Designing a minibinder against an archaeal RNA phosphodiesterase

The target is the RNA 2',3'-cyclic phosphodiesterase of a Candidatus Bathyarchaeota archaeon. The site spans several strands and their adjoining loops, mixing charged side chains with nonpolar ones. All structures and outcomes here are a structural model's predictions, plausible but untested by experiment.

Target sequence: MVRVFVSLDVENDDVSRRASEIQRRMVETKADLKLVDAKILHITLFFIGEIHESMVSRVCETLSRVEGQPVEIEIRGLGAFPTVSQPRVVFAKVGKGAAEVVERAKRVSEALFSIGFKASEEFSPHITLARVRSRLNIDKLVLFIKDNGDILIGETLTSRLRLKKSTLTPKGPVYETLWEKID

Starting binder, 92 residues: MSNKEELEKFKKEFPKDYKIFLEILEDVIKEFKGYKIKSEEEQKETKEELVDGVKERYIDSNLDVDGGFEALTKLRINFEISDKNEISAVID

Each round edits the reference, the best design so far. Edited residues belong to the binder, and the partners they touch belong to the target.

1. What does E31Q/R57G/F69M do to the interaction? Binder Glu31 hydrogen-bonds to the target's Leu168 backbone near like-charged Glu50, Arg57 lies against target Arg3, and Phe69 rests on target Arg88 and Arg133. The predicted interaction loosens greatly, and the binder has no reliable placement. Glycine may destabilize the helix, and methionine lacks a flat ring to lay against arginines, but the effects cannot be separated.

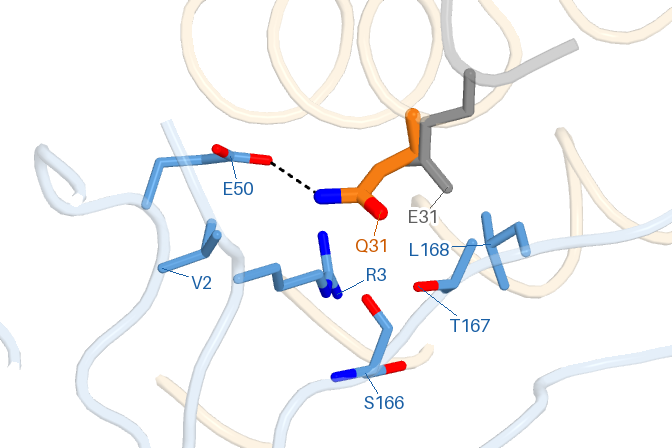
E31Q near target Arg3, Glu50 and Leu168, with the old side chain gray, the new one orange and target residues blue. The close-ups each come from a single predicted structure, whose polar contacts are dashed; the discussion ignores those that don't recur across predictions.

2. Is E31V/F32L/E45W predicted to strengthen or weaken binding? Glu31 holds the target's Leu168 backbone, Phe32 covers Leu168, Thr169 and Pro170, and Glu45 grazes Pro170. It is predicted to weaken binding sharply, leaving the binder's position uncertain. Valine's side chain cannot hydrogen-bond, and leucine probably covers less of this target loop.

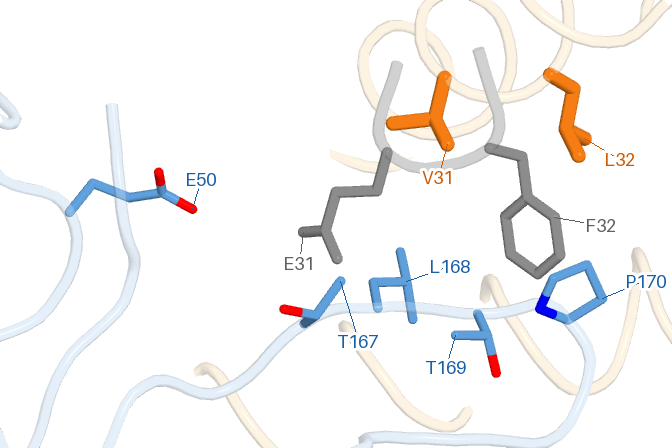
E31V/F32L beside target Leu168, Thr169 and Pro170.

3. At a best estimate, does E31L/F32W/E70D strengthen, weaken or preserve binding? Glu31 and Phe32 both meet target Leu168, while Glu70, on the fourth helix, forms a salt bridge with target Arg135. It weakens binding, by this estimate, and no dependable arrangement emerges. Leucine gives up the hydrogen bond, tryptophan may crowd the loop, and the shorter aspartate may reach its partner less easily.

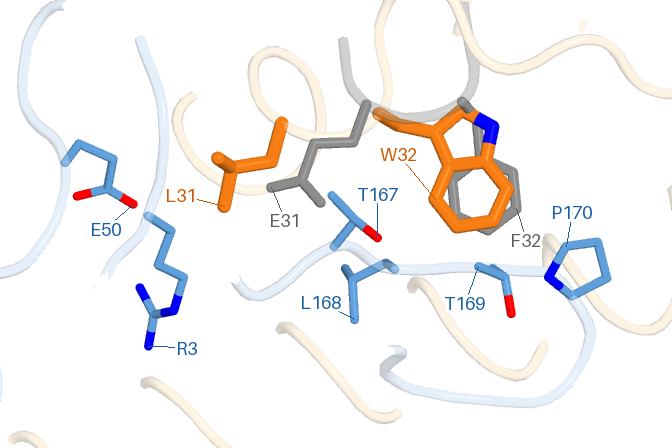
E31L/F32W with target Glu50, Leu168 and Pro170.

4. Does D52N/D60P make a better or a worse binder? Both aspartates sit on the third helix, Asp52 pairing with the target's Lys34 and Arg133, and Asp60 with Arg131. A much worse binder is predicted, with no settled position. Both edits remove negative charge facing a basic patch, and proline may also distort the helix.

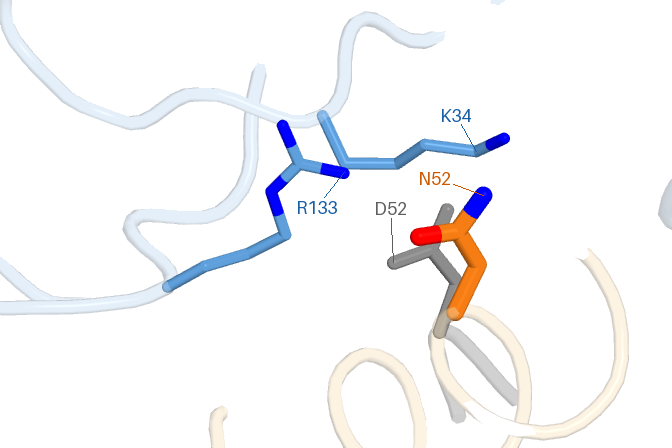
D52N laid onto the reference pose, beside target Lys34 and Arg133.

5. Is E45F/R57M/L63R a help, a hindrance or neither? Glu45 brushes target Pro170, Arg57 presses against target Arg3, and Leu63, in a loop, lightly meets a target patch including Phe81, Arg88 and Val89. It is a major hindrance in the model, and the new contacts cannot be trusted. Methionine removes a like-charge pairing, but an arginine near target Arg88 could introduce another.

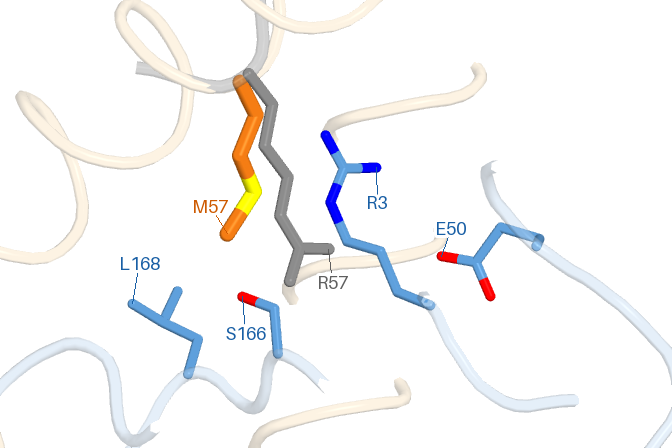
R57M laid onto the reference pose, near target Arg3, Glu50 and Leu168.

6. Is binding worse or better with V28A/Y35D/E70Q? Val28 touches target Leu168, Tyr35 lies over Thr169 and Pro170, and Glu70 pairs with Arg135. Predicted binding is far worse, and the model cannot place the binder with assurance. Losing nonpolar cover over the target loop along with a salt bridge is a plausible cause.

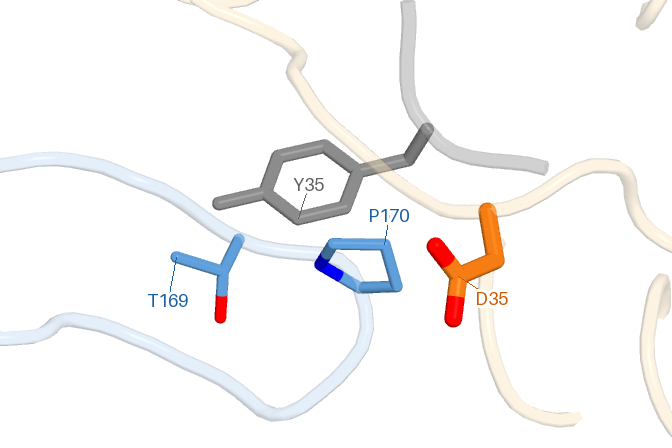
Y35D beside target Thr169 and Pro170.

7. What happens to the interaction with T46V/K55Y/S61K? Along the third helix, Thr46 skims target Pro170, Lys55 just reaches target Arg133, and Ser61 has no lasting partner. The modelled interaction tightens greatly, and this variant becomes the reference. Val46 now rests on Pro170, Tyr55 lies against target Arg88, and Lys61 makes a backbone hydrogen bond to target Ser120. The binder shifts: its Glu31 gains a salt bridge to Arg3 and its Glu42 reaches Pro170, while its Val28 leaves Leu168. Valine probably suits the nonpolar proline ring, and tyrosine replaces a positive charge near arginines, though no edit can be credited alone.

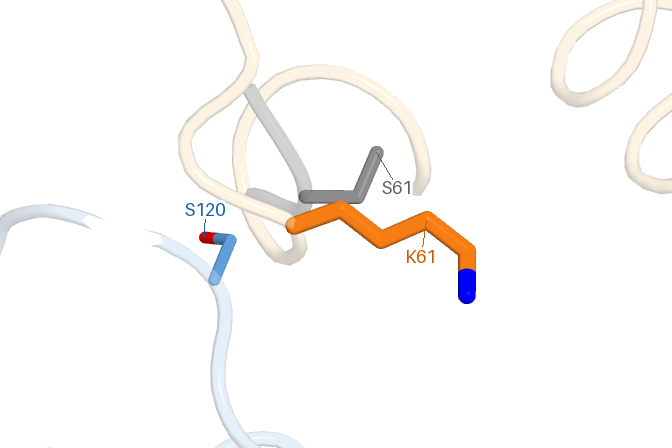
S61K and target Ser120, with the old binder laid onto the new pose.

8. Should E56K/I59M/D60E strengthen or weaken binding? In the new reference, Glu56 pairs with target Arg131, Ile59 nestles against Phe81 and Val89, and Asp60 touches Phe47. It is predicted to weaken binding. The binder sits differently, with Lys56 against target Arg133, Met59 along Arg131 to Arg133, and Glu60 lacking a steady partner. Reversing the charge opposite Arg131 may help dislodge the helix.

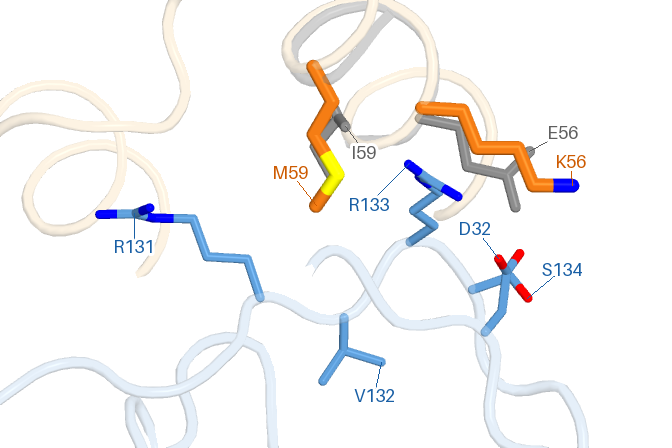
E56K/I59M near target Arg131, Val132 and Arg133, with the old binder laid onto the new pose.

9. Is V46Q/D60G estimated to strengthen, weaken or preserve binding? Val46 contacts target Pro170, and Asp60 contacts target Phe47. It weakens binding severely, by this estimate, with no convincing docked position. Polar glutamine may suit the proline less well, while glycine removes a side chain and may loosen the helix.

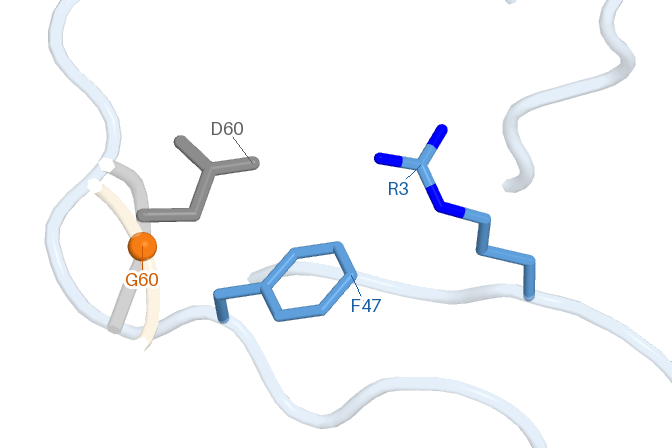
D60G laid onto the reference pose, near target Arg3 and Phe47.

10. Would E42A/Y55F give a better or a worse binder? Glu42 leans on target Pro170, and Tyr55 on target Arg88. The prediction is a worse binder. In the altered pose, Phe55 still meets Arg88, but Ala42 makes no consistent contact. A ring seems enough to touch the arginine, so the loss may reflect the missing hydroxyl, the missing glutamate or both.

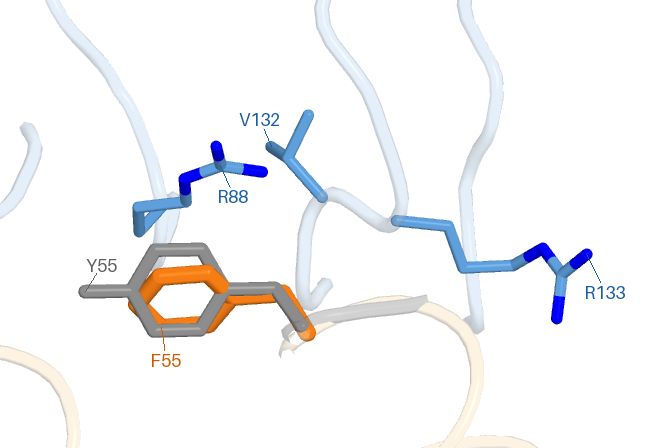
Y55F near target Arg88 and Arg133, with the old binder laid onto the new pose.

11. What is the verdict on Y35K/D52K/K61S: help, hindrance or neither? Tyr35 touches target Pro170, Asp52 lies against Arg131 and pairs with Arg133, and Lys61 has its backbone bond to Ser120. The computed verdict is a serious hindrance, with the binding position unresolved. Lys52 would probably be repelled by the target's arginines, although the other edits may contribute.

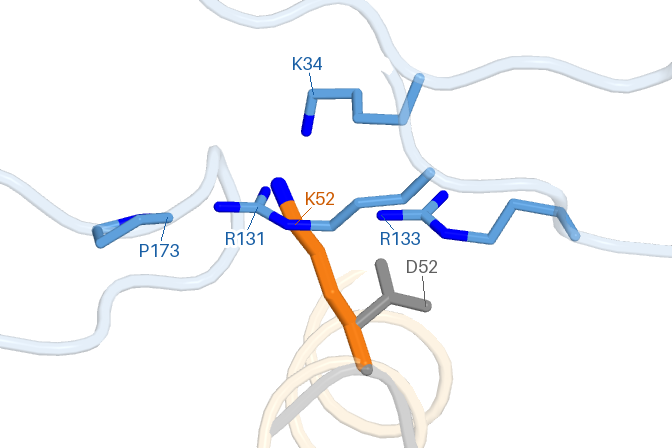
D52K laid onto the reference pose, among target Lys34, Arg131 and Arg133.

12. Does binding get worse or better with E42Q/R57Y/D64E? Glu42 meets target Pro170, Arg57 still adjoins target Arg3, and Asp64, in a loop, has no regular partner. Predicted binding gets much worse. Tyr57 hydrogen-bonds to Arg3 and touches target Phe47, while neither Gln42 nor Glu64 holds a contact. Losing the Pro170 contact may matter, but the contacts do not explain so large a drop.

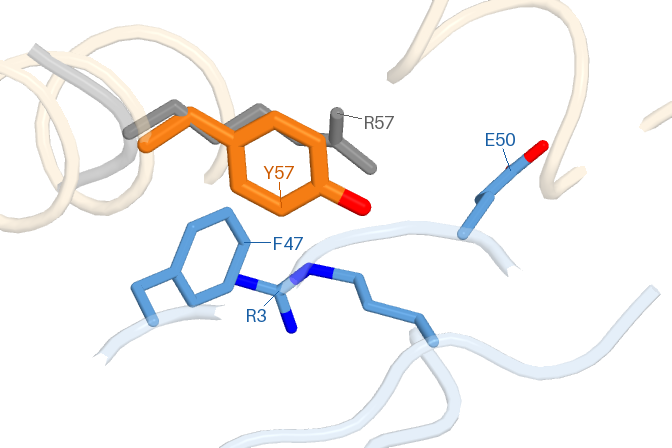
R57Y with target Arg3, Phe47 and Glu50.

13. How does E31G/E49K affect the interaction? Glu31 bonds to the target's Arg3 and Leu168 backbone, while Glu49 pairs with Lys34 and Arg133 and touches Pro170 and Gly172. The modelled interaction loosens. The binder takes another position, where neither new residue steadily engages the target. Deleting one acid and reversing another's charge probably costs the salt bridges that helped align the helices.

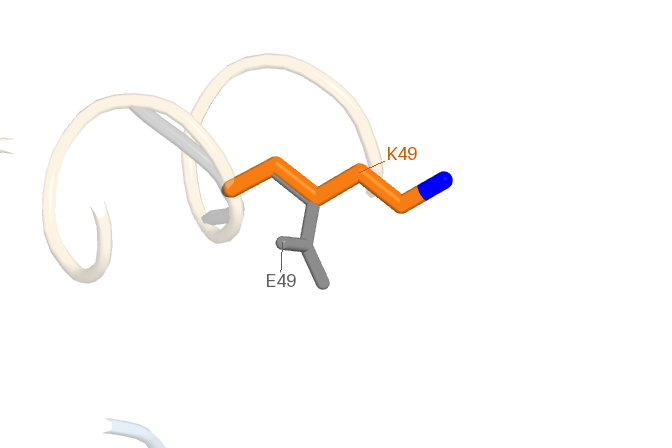
E49K with the old binder laid onto the new pose and no target residue close enough to draw.

14. Is G34E/R57E expected to strengthen or weaken binding? Gly34 sits in a loop without a stable target contact, and Arg57 faces the like charge of target Arg3. It is predicted to strengthen binding greatly, and both edits join the reference. Glu57 forms a salt bridge with Arg3 and touches target Phe47, while Glu34 has no steady partner. Binder Asp27 and Lys30 settle against Glu50 and binder Val28 returns to Leu168, though Glu31 loses its own bridge to Arg3. Turning repulsion into charge attraction, which glycine, methionine and tyrosine could not do, is the likeliest explanation, but R57E is not tested alone.

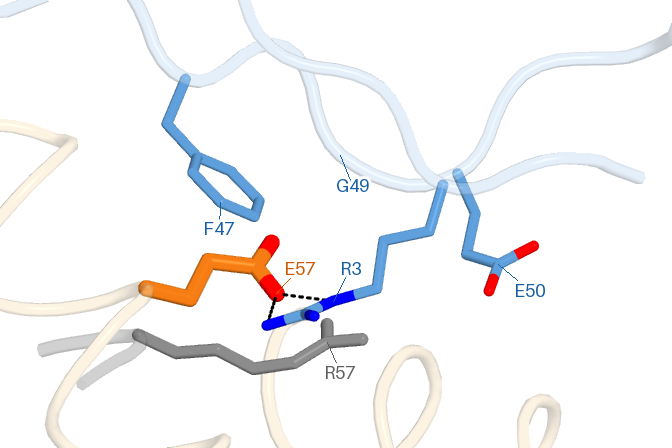
R57E with target Arg3, Phe47 and Glu50.

15. Does D60N/K61S/T73S help, hinder or do neither? Asp60 now hydrogen-bonds to target Thr44 and His126, both it and Lys61 touch Phe47, and Thr73 meets Arg88. It is predicted to hinder binding badly. Asn60 stays against Thr44 and Phe47 without those hydrogen bonds, Ser61 loses contact, and Ser73 touches target Pro82 instead. Binder Gly53 also loses its backbone bond to Arg3. The polar pair may prefer a charged acceptor, though the shorter side chains at 61 and 73 could share the blame.

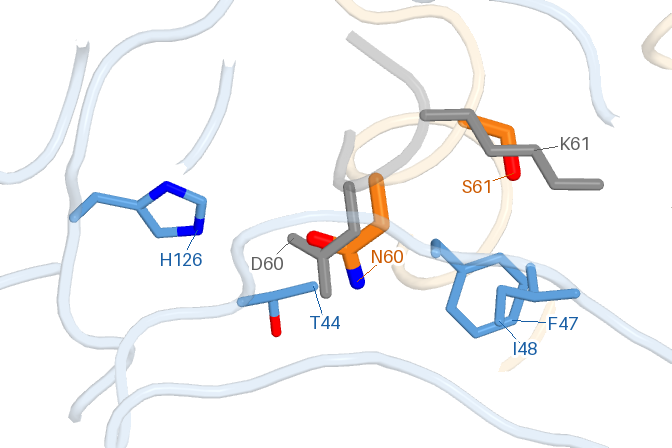
D60N/K61S near target Thr44, Phe47 and His126.

The best design overall comes from round 14 and carries G34E/T46V/K55Y/R57E/S61K. It is predicted to bind far better than the start, with a confidently modelled interface.

Final sequence: MSNKEELEKFKKEFPKDYKIFLEILEDVIKEFKEYKIKSEEEQKEVKEELVDGVYEEYIDKNLDVDGGFEALTKLRINFEISDKNEISAVID

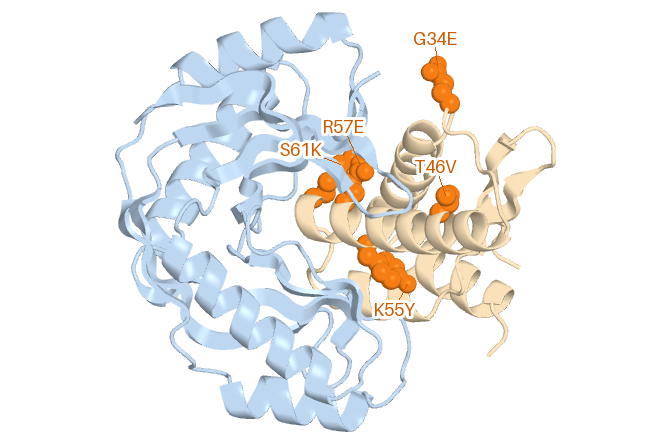
The final complex, with the target pale blue, the binder pale orange and side chains that differ from the start as orange spheres.

What does this target want from a binder? The predictions favor an acidic third helix facing the target's basic residues: Glu49 with Lys34 and Arg133, Glu48 and Asp52 with Arg133, Glu56 with Arg131, and Glu57 with Arg3. They also favor hydrogen-bond acceptors, with binder Asp60 meeting Thr44 and His126 and binder Glu31 meeting the Leu168 backbone.

Around these, they favor nonpolar cover. Binder Val28, Phe32, Tyr35 and Val46, helped by Glu42, surround the target's Leu168 to Pro170 stretch. Binder Ile59 meets Phe81 and Val89, the rings of binder Tyr55 and Phe69 meet Arg88, and the long chain of binder Lys61 reaches Phe47.

The predictions disfavor positive charge at binder positions 49, 52, 56 and 57, replacing Asp60 or Glu31, and trimming the side chains around target Pro170. Because every round combines edits, these preferences are inferred from groups of changes.